# Reshaping an antibody against a DUF1330 protein

A lysine, flanked by an arginine and a phenylalanine, marks the mostly helical site on this target, a DUF1330 domain-containing protein from Pseudomonadota. Nothing here is measured: every structure and outcome is a computed prediction.

Target: MTAYWIAHVTVLDPAKYKDYTDIAPLAFRKFGAVFLARGGASQSLEGESFERHVVIRFDDMQTALACYHSPEYQAAKSKRDGHCRAQIAIVEGLEG

Starting antibody Fv: VH: EVQLVESGGGLVQPGGSLRLSCAASGFTYEYSMLHWVRQAPGKGLEWVAATDKNNVLTTYADSVKGRFTISADTSKNTAYLQMNSLRAEDTAVYYCARAAFTYYFVFTYWGQGTLVTVSS VL: DIQMTQSPSSLSASVGDRVTITCRASQSIYSLVAWYQQKPGKAPKLLIYSAKRLQSGVPSRFSGSRSGTDFTLTISSLQPEDFATYYCQQYYNSYTFGQGTKVEIK

Predicted structure:
Amino acid sequence: MTAYWIAHVTVLDPAKYKDYTDIAPLAFRKFGAVFLARGGASQSLEGESFERHVVIRFDDMQTALACYHSPEYQAAKSKRDGHCRAQIAIVEGLEG
Amino acid sequence: EVQLVESGGGLVQPGGSLRLSCAASGFTYEYSMLHWVRQAPGKGLEWVAATDKNNVLTTYADSVKGRFTISADTSKNTAYLQMNSLRAEDTAVYYCARAAFTYYFVFTYWGQGTLVTVSS
Amino acid sequence: DIQMTQSPSSLSASVGDRVTITCRASQSIYSLVAWYQQKPGKAPKLLIYSAKRLQSGVPSRFSGSRSGTDFTLTISSLQPEDFATYYCQQYYNSYTFGQGTKVEIK
Repeated sequence: MTAYWIAHVTVLDPAKYKDYTDIAPLAFRKFGAVFLARGGASQSLEGESFERHVVIRFDDMQTALACYHSPEYQAAKSKRDGHCRAQIAIVEGLEG
Repeated sequence: EVQLVESGGGLVQPGGSLRLSCAASGFTYEYSMLHWVRQAPGKGLEWVAATDKNNVLTTYADSVKGRFTISADTSKNTAYLQMNSLRAEDTAVYYCARAAFTYYFVFTYWGQGTLVTVSS
Repeated sequence: DIQMTQSPSSLSASVGDRVTITCRASQSIYSLVAWYQQKPGKAPKLLIYSAKRLQSGVPSRFSGSRSGTDFTLTISSLQPEDFATYYCQQYYNSYTFGQGTKVEIK
């Protein structure tokens, strides 16, 4: 079952957030992830509003979780701590 | 075209030091890892060290940890391997290697290799 | 470091034979395995990545598979140019290679 990494982000410090985006793709590519949406134009319809949205597809839930817990992603995450507001979930997709 | 050129190999006594360089041309891989891989005469491939362009994701093989230091200098498009406390078992051809595509951790581009001989 | 136990260390085969080389990882590495071909005096050439994905320009007679921590490179019909040494490599954590398999054509 494919899995989807869905992130909603408001960038508080663009210069420091760039330190995260410089490294995070290394983790995503390592685990075979495919970006489906990456900060494109968006409309907030209900609830808390975020300015940036990312959707990433993984081969399965275990691979997406391995990417999140990988040293590469955790190093990237430490660069964004305190410099953005983020809500991130991984959700299992429908049968592919 | 993408080219990787290693230099700095030579003969050194046990306990000595050498610094290898890998100059890259023909590409910009902002997110690709920079690697050193070695091959002792008549033996298989052994990964040595890796880093990213910002020296944040630096890792080493257990066999060289504490003795070797990898670094990248993006202003010169060059990677370095500082080898200290060299031992006879470090004798090998040292290759630098990089991925063909952004974000890949697999080795499509390899240099010609530079020989390091550690001998009394 | 994660160990990659590759077998066999060498094999002899005829043109047209199906050749299978295996690697076993010492722990889970998901599908983060690459396969390389190296001919004498040359740098290695990437064949397969992500356990099953064929690198561009590599003939379709090469394929890769995974079962748990066991990984397999298969050459469906061996050709004269396939005489080489083959290496698996895990790239999950550290980037360790298997010991290599020398394929000799007889």

HC and LC mark the antibody's heavy and light chains, each numbered sequentially; residues without a prefix are the target's. Each variant is made from the working design, the best so far, and compared with it.

## HC Tyr31→Leu, LC Tyr91→Asp, LC Tyr92→Leu

Problem. HC Tyr31 rests on Pro25. Both LC tyrosines hydrogen-bond to Lys30 through their backbones, and LC Tyr92 also meets Phe31. True or false: these swaps change predicted binding very little.

Solution. False; it deteriorates sharply, and no reliable pose emerges. Losing so much aromatic surface may be responsible, but no single swap can be blamed.

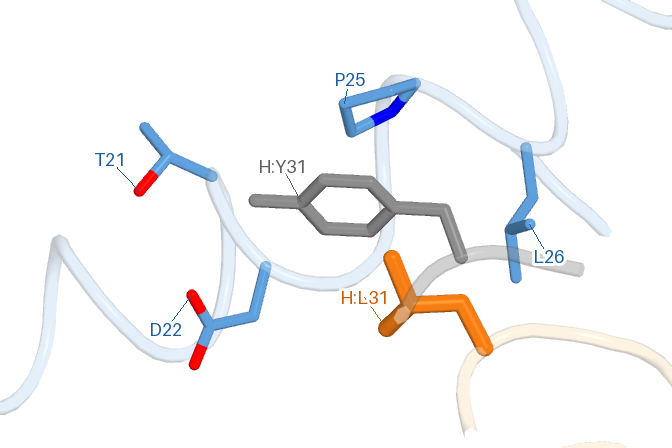
HC Tyr31→Leu near Asp22 and Pro25, with the old side chain gray, the new one orange and target residues blue. In every panel, a dashed line is a polar contact in that particular model; the description keeps to bonds found in a majority of the models.

## HC Tyr31→Lys, HC Tyr104→His

Problem. These tyrosines lie against Pro25 and Arg29, respectively. How does the variant stack up on predicted binding?

Solution. Roughly level. HC Lys31 forms a salt bridge with Asp22 and a hydrogen bond to Thr21's backbone, while HC His104 only grazes Arg29. Polar gains may offset lost packing.

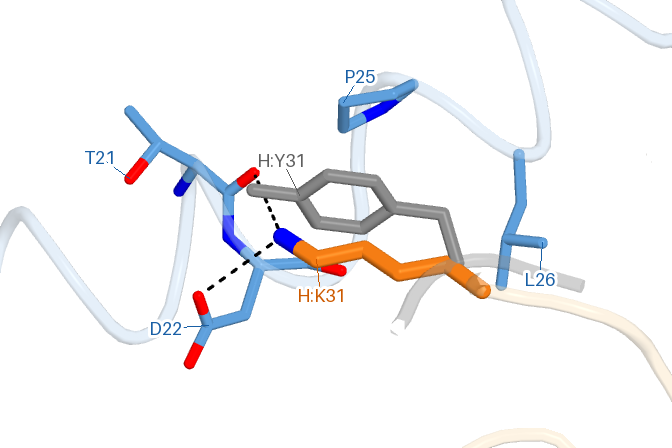
HC Tyr31→Lys near Thr21, Asp22 and Pro25.

## HC Leu57→Ser, LC Tyr91→Asn

Problem. HC Leu57 contacts Ile23, Leu26 and Glu72; LC Tyr91's backbone bonds to Lys30. Would these swaps strengthen the modelled grip?

Solution. No, they weaken it greatly, leaving the placement uncertain. Serine is probably too small and polar to cover Ile23 and Leu26, though the LC swap may also contribute.

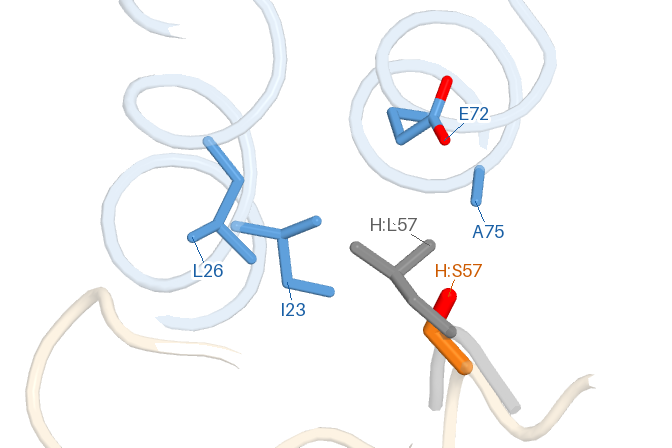
HC Leu57→Ser, overlaid on the earlier pose, near Ile23, Leu26 and Glu72.

## HC Tyr104→Gly

Problem. This CDR-H3 tyrosine leans on Arg29. If built, would the variant be expected to beat the working design?

Solution. Most likely, yes, and it becomes the working design. Glycine hardly reaches Arg29, so new contact does not explain the gain. Perhaps the loop settles more easily with less bulk and a freer backbone.

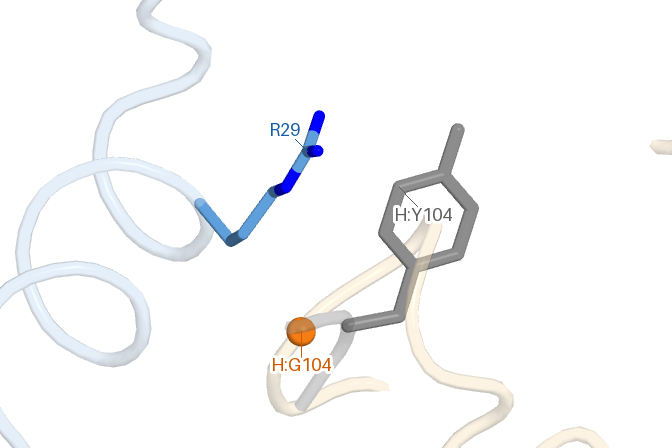
HC Tyr104→Gly beside Arg29.

## HC Met33→Arg

Problem. This CDR-H1 methionine sits against Leu26. True or false: the swap changes predicted binding very little.

Solution. False; it deteriorates badly, with no dependable pose. In these surroundings, a long, charged side chain may be a poor substitute for a nonpolar contact.

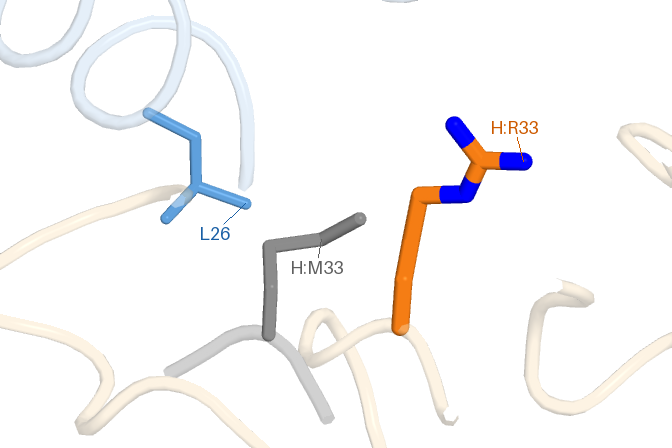
HC Met33→Arg beside Leu26.

## HC Met33→Asn, HC Asp52→Tyr

Problem. HC Met33 contacts Leu26, which HC Asp52 only brushes. How does this variant compare on predicted binding?

Solution. Far behind, and its position is unresolved. Asparagine offers Leu26 less nonpolar surface and tyrosine may crowd it; either could be at fault.

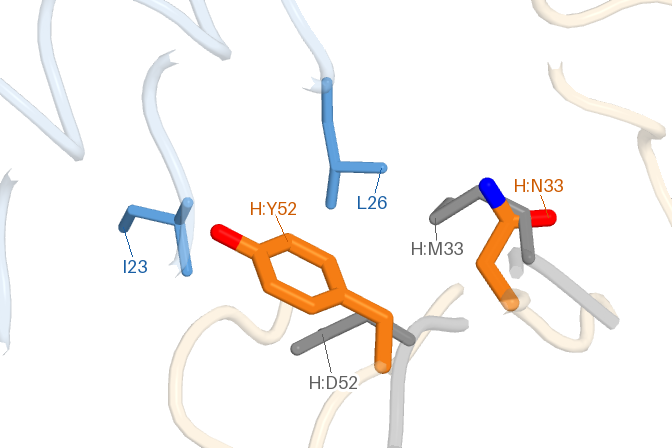
HC Met33→Asn and HC Asp52→Tyr near Ile23 and Leu26.

## HC Tyr31→His

Problem. The tyrosine lies against Pro25. Would histidine strengthen the modelled grip?

Solution. No, it stays about where it was. Histidine meets Asp22 and Pro25, and HC Val56 picks up Lys79. The smaller ring seems an adequate substitute with no net benefit.

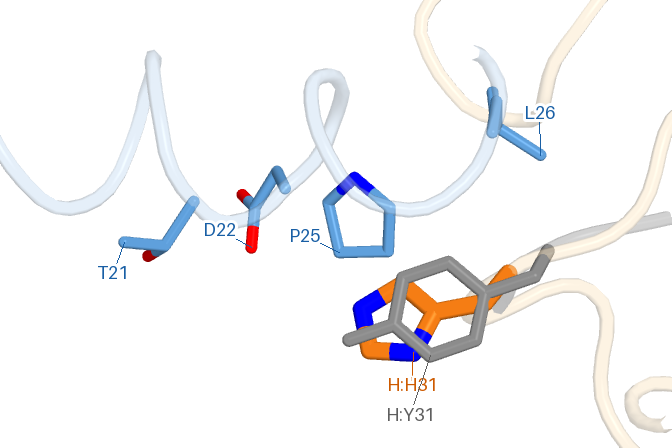
HC Tyr31→His near Asp22 and Pro25.

## HC Phe101→Leu, HC Gly104→Glu

Problem. HC Phe101 presses against Arg29, which HC Gly104 skims. If built, would this variant be expected to bind better?

Solution. Probably not; it would fall short. Leucine keeps no stable contact, and glutamate makes no salt bridge with Arg29. Losing the ring, the glycine's flexibility or both could explain it.

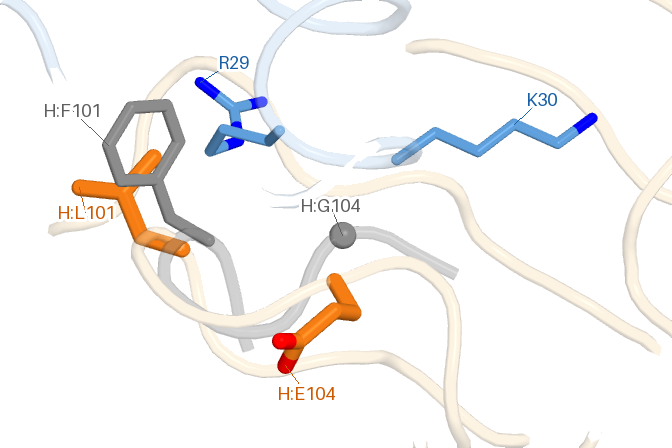
HC Phe101→Leu and HC Gly104→Glu near Arg29 and Lys30.

## HC Ser32→Asp, HC Thr102→Asn, HC Phe105→Gly

Problem. HC Ser32 brushes Leu26, HC Thr102 brushes Arg29, and HC Phe105 contacts Leu26, Lys30 and Glu72. True or false: predicted binding changes very little.

Solution. False; it improves, and all three swaps carry forward. HC Gly105 has no lasting contact, HC Asp32 grazes Leu26 and Arg29, and HC Asn102 grazes Arg29. HC Phe101 trades packing against Arg29 for a backbone hydrogen bond to it. A slimmer loop and a nearby negative charge may both suit that arginine.

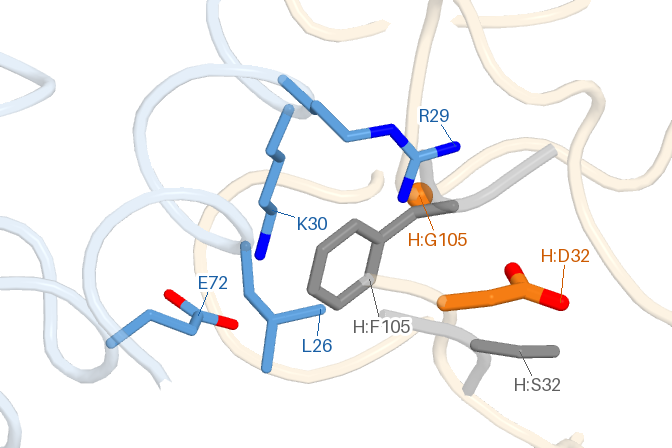
HC Phe105→Gly and HC Ser32→Asp near Leu26, Arg29, Lys30 and Glu72.

## HC Asp32→Gln, HC Asn54→Lys

Problem. HC Asp32 lightly contacts Leu26 and Arg29, and HC Asn54 just reaches Asp22. How does the variant stack up on predicted binding?

Solution. About even. Glutamine keeps the light contacts, and HC Val56 gains Lys79. HC Lys54 forms salt bridges with Asp19 and Asp22 but nears the like-charged Lys18. That repulsion, or the charge lost near Arg29, may cancel the benefit.

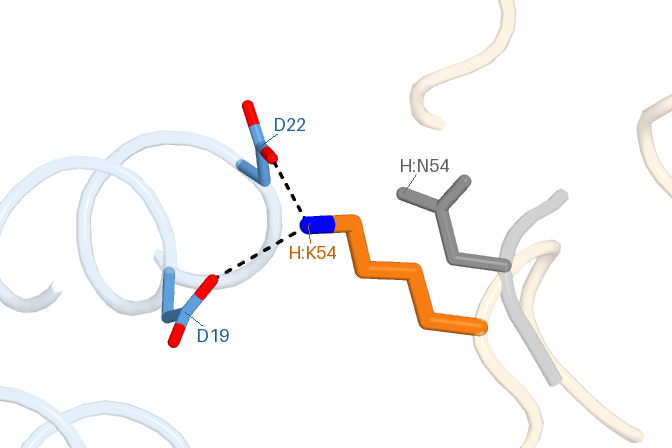
HC Asn54→Lys near Asp19 and Asp22.

## HC Met33→Arg, HC Ala100→Gly, LC Arg53→Lys

Problem. HC Met33 contacts Leu26, HC Ala100's backbone bonds to Arg29, and LC Arg53 pairs with Asp59. Would these swaps strengthen the modelled grip?

Solution. Yes, and all three are kept. HC Arg33 forms a salt bridge with Glu72, while the other two preserve their bonds. HC Tyr103 gains Phe31 and Gly32, and HC Gly105 bonds to Lys30 backbone to backbone. LC Leu32 and LC Tyr92 let go of Lys30, and HC Tyr31 of Asp22.

The same arginine fared badly alone in an earlier design. Removing HC Phe105, which also contacted Glu72, may have opened room for it, although no variant isolates this.

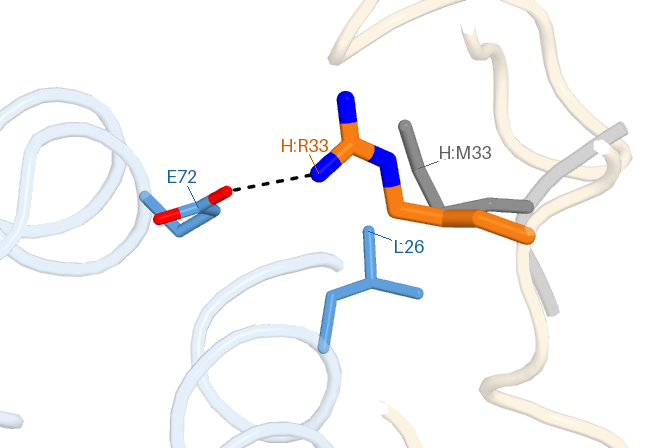
HC Met33→Arg near Leu26 and Glu72.

## HC Val106→Leu

Problem. This CDR-H3 valine has no persistent target contact. If built, would the variant be expected to bind better?

Solution. Probably not; it would trail. Leucine makes no steady contact either. LC Tyr92 regains Lys30 and Phe31, but HC Tyr31 loses Leu26, HC Phe101 its bond to Arg29, and HC Tyr103 its contact with Phe31. Valine may help shape the loop from behind.

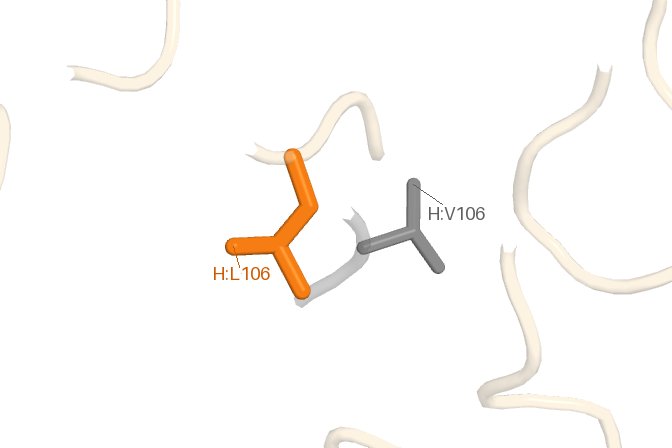
HC Val106→Leu, with no target residue close enough to draw.

## LC Ser31→Pro, LC Tyr92→Phe

Problem. LC Ser31 has no stable contact, and LC Tyr92 rests on Ala66. True or false: predicted binding changes very little.

Solution. False; it improves, and both swaps join the working design. Proline meets Gln62, and phenylalanine spans Ala66, His69 and Ser70. LC Leu32 adds Ala66, LC Lys53 nestles against Asp59, and LC Tyr95 hydrogen-bonds to Lys30. Proline may stiffen CDR-L1, while a ring without its hydroxyl may sit more snugly on the helix.

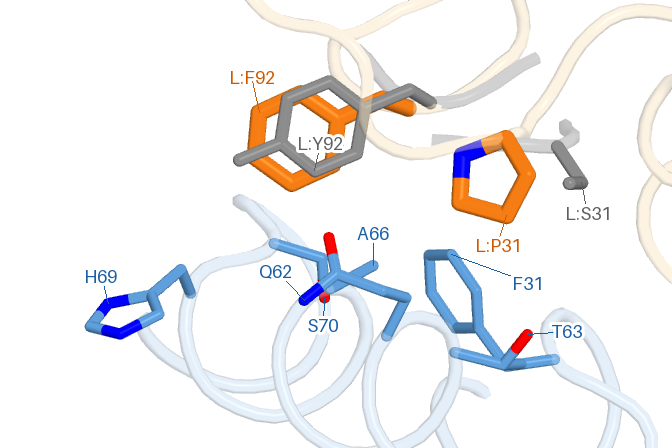
LC Ser31→Pro and LC Tyr92→Phe near Gln62, Ala66, His69 and Ser70.

## LC Tyr30→Asn

Problem. This tyrosine covers Gln62, Leu65 and Ala66. How does the variant compare on predicted binding?

Solution. Far behind. Asparagine retains only Ala66. LC Pro31 loses Gln62, and the bonds from HC Tyr103 to Asp59 and HC Gly105 to Lys30 disappear. New contacts with Leu26, Arg29 and Lys30 do not compensate, suggesting that the broad ring anchors this side of the interface.

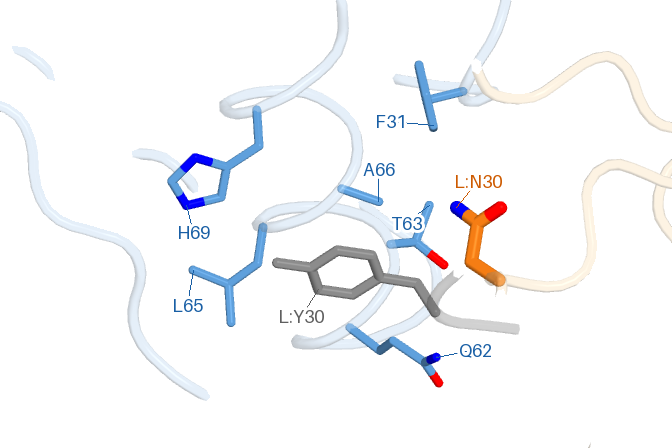
LC Tyr30→Asn near Gln62, Leu65 and Ala66.

## HC Gly104→Phe, LC Tyr91→His

Problem. HC Gly104 bonds to Arg29 backbone to backbone; LC Tyr91 both bonds to and leans on Lys30. Would these swaps strengthen the modelled grip?

Solution. No, they weaken it greatly. Histidine keeps the bond but loses the packing. Phenylalanine bonds to Lys30's backbone and meets Phe31 and Gly32. Despite gains elsewhere, HC Gly100 and HC Phe101 lose their bonds to Arg29, and HC Tyr103 its bond to Asp59. The added ring plausibly displaces CDR-H3, though histidine may share the blame.

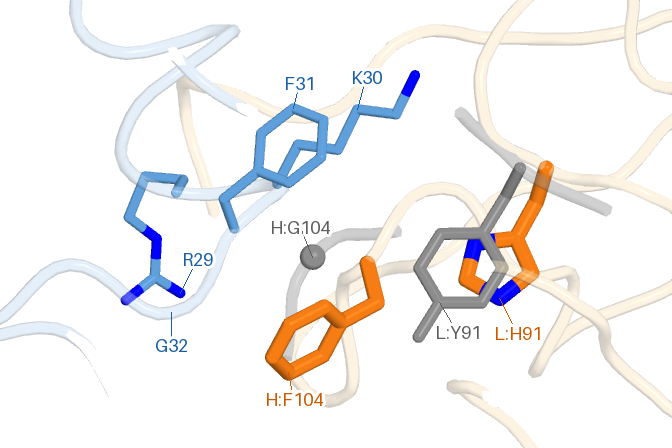
HC Gly104→Phe and LC Tyr91→His near Arg29, Lys30, Phe31 and Gly32.

## HC Arg33→Thr, HC Asp52→Arg, LC Phe92→Ile

Problem. HC Arg33 pairs with Glu72, HC Asp52 contacts Leu26, and LC Phe92 covers Ala66, His69 and Ser70. If built, would this variant be expected to bind better?

Solution. Probably not; it would fall far short, with no trustworthy pose. Threonine cannot form the salt bridge, arginine adds bulk beside Leu26, and isoleucine lacks a flat ring. Any of these could matter.

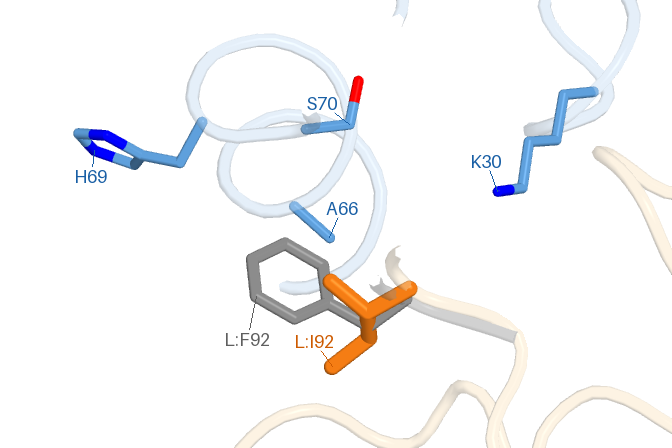
LC Phe92→Ile, overlaid on the earlier pose, near Ala66, His69 and Ser70.

## What this target wants

The best design is the one completed by LC Ser31→Pro and LC Tyr92→Phe. It also carries HC Asp32, Arg33, Gly100, Asn102, Gly104 and Gly105, plus LC Lys53. It is predicted to bind far better than the start, with a confidently modelled interface.

Final design: VH: EVQLVESGGGLVQPGGSLRLSCAASGFTYEYDRLHWVRQAPGKGLEWVAATDKNNVLTTYADSVKGRFTISADTSKNTAYLQMNSLRAEDTAVYYCARAGFNYGGVFTYWGQGTLVTVSS VL: DIQMTQSPSSLSASVGDRVTITCRASQSIYPLVAWYQQKPGKAPKLLIYSAKKLQSGVPSRFSGSRSGTDFTLTISSLQPEDFATYYCQQYFNSYTFGQGTKVEIK

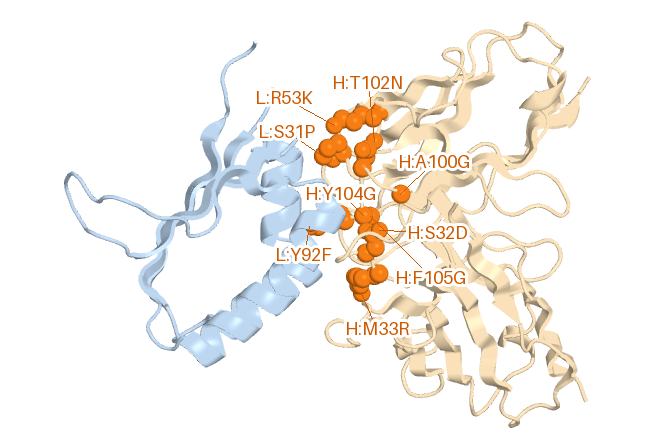
The whole final complex, with the target pale blue, the binder pale orange and the changed side chains as orange spheres.

Around Arg29 and Lys30, the predictions favor a glycine-rich CDR-H3 that hydrogen-bonds through the backbone at HC positions 100, 101, 104 and 105, with HC Tyr103 covering Phe31 and Gly32. LC Tyr91 and LC Tyr95 also hold Lys30.

They favor rings against the helix from Gln62 to Ser70, supplied by LC Tyr30, LC Pro31 and LC Phe92, and nonpolar cover for Ile23 and Leu26 from HC Val56 and HC Leu57. Complementary charges complete the modelled interface: HC Asp32 with Arg29, LC Lys53 with Asp59, and HC Arg33 with Glu72, the last apparently only where it has room. HC position 31 seems tolerant, but new salt bridges around Asp22 bring no net predicted gain.

The predictions argue against bulk at HC position 104, leucine at HC position 106 and a small polar residue at LC position 30. Replacing LC Tyr91, enlarging HC Asp52 and shrinking HC Leu57 also look risky, though each is seen only alongside other swaps.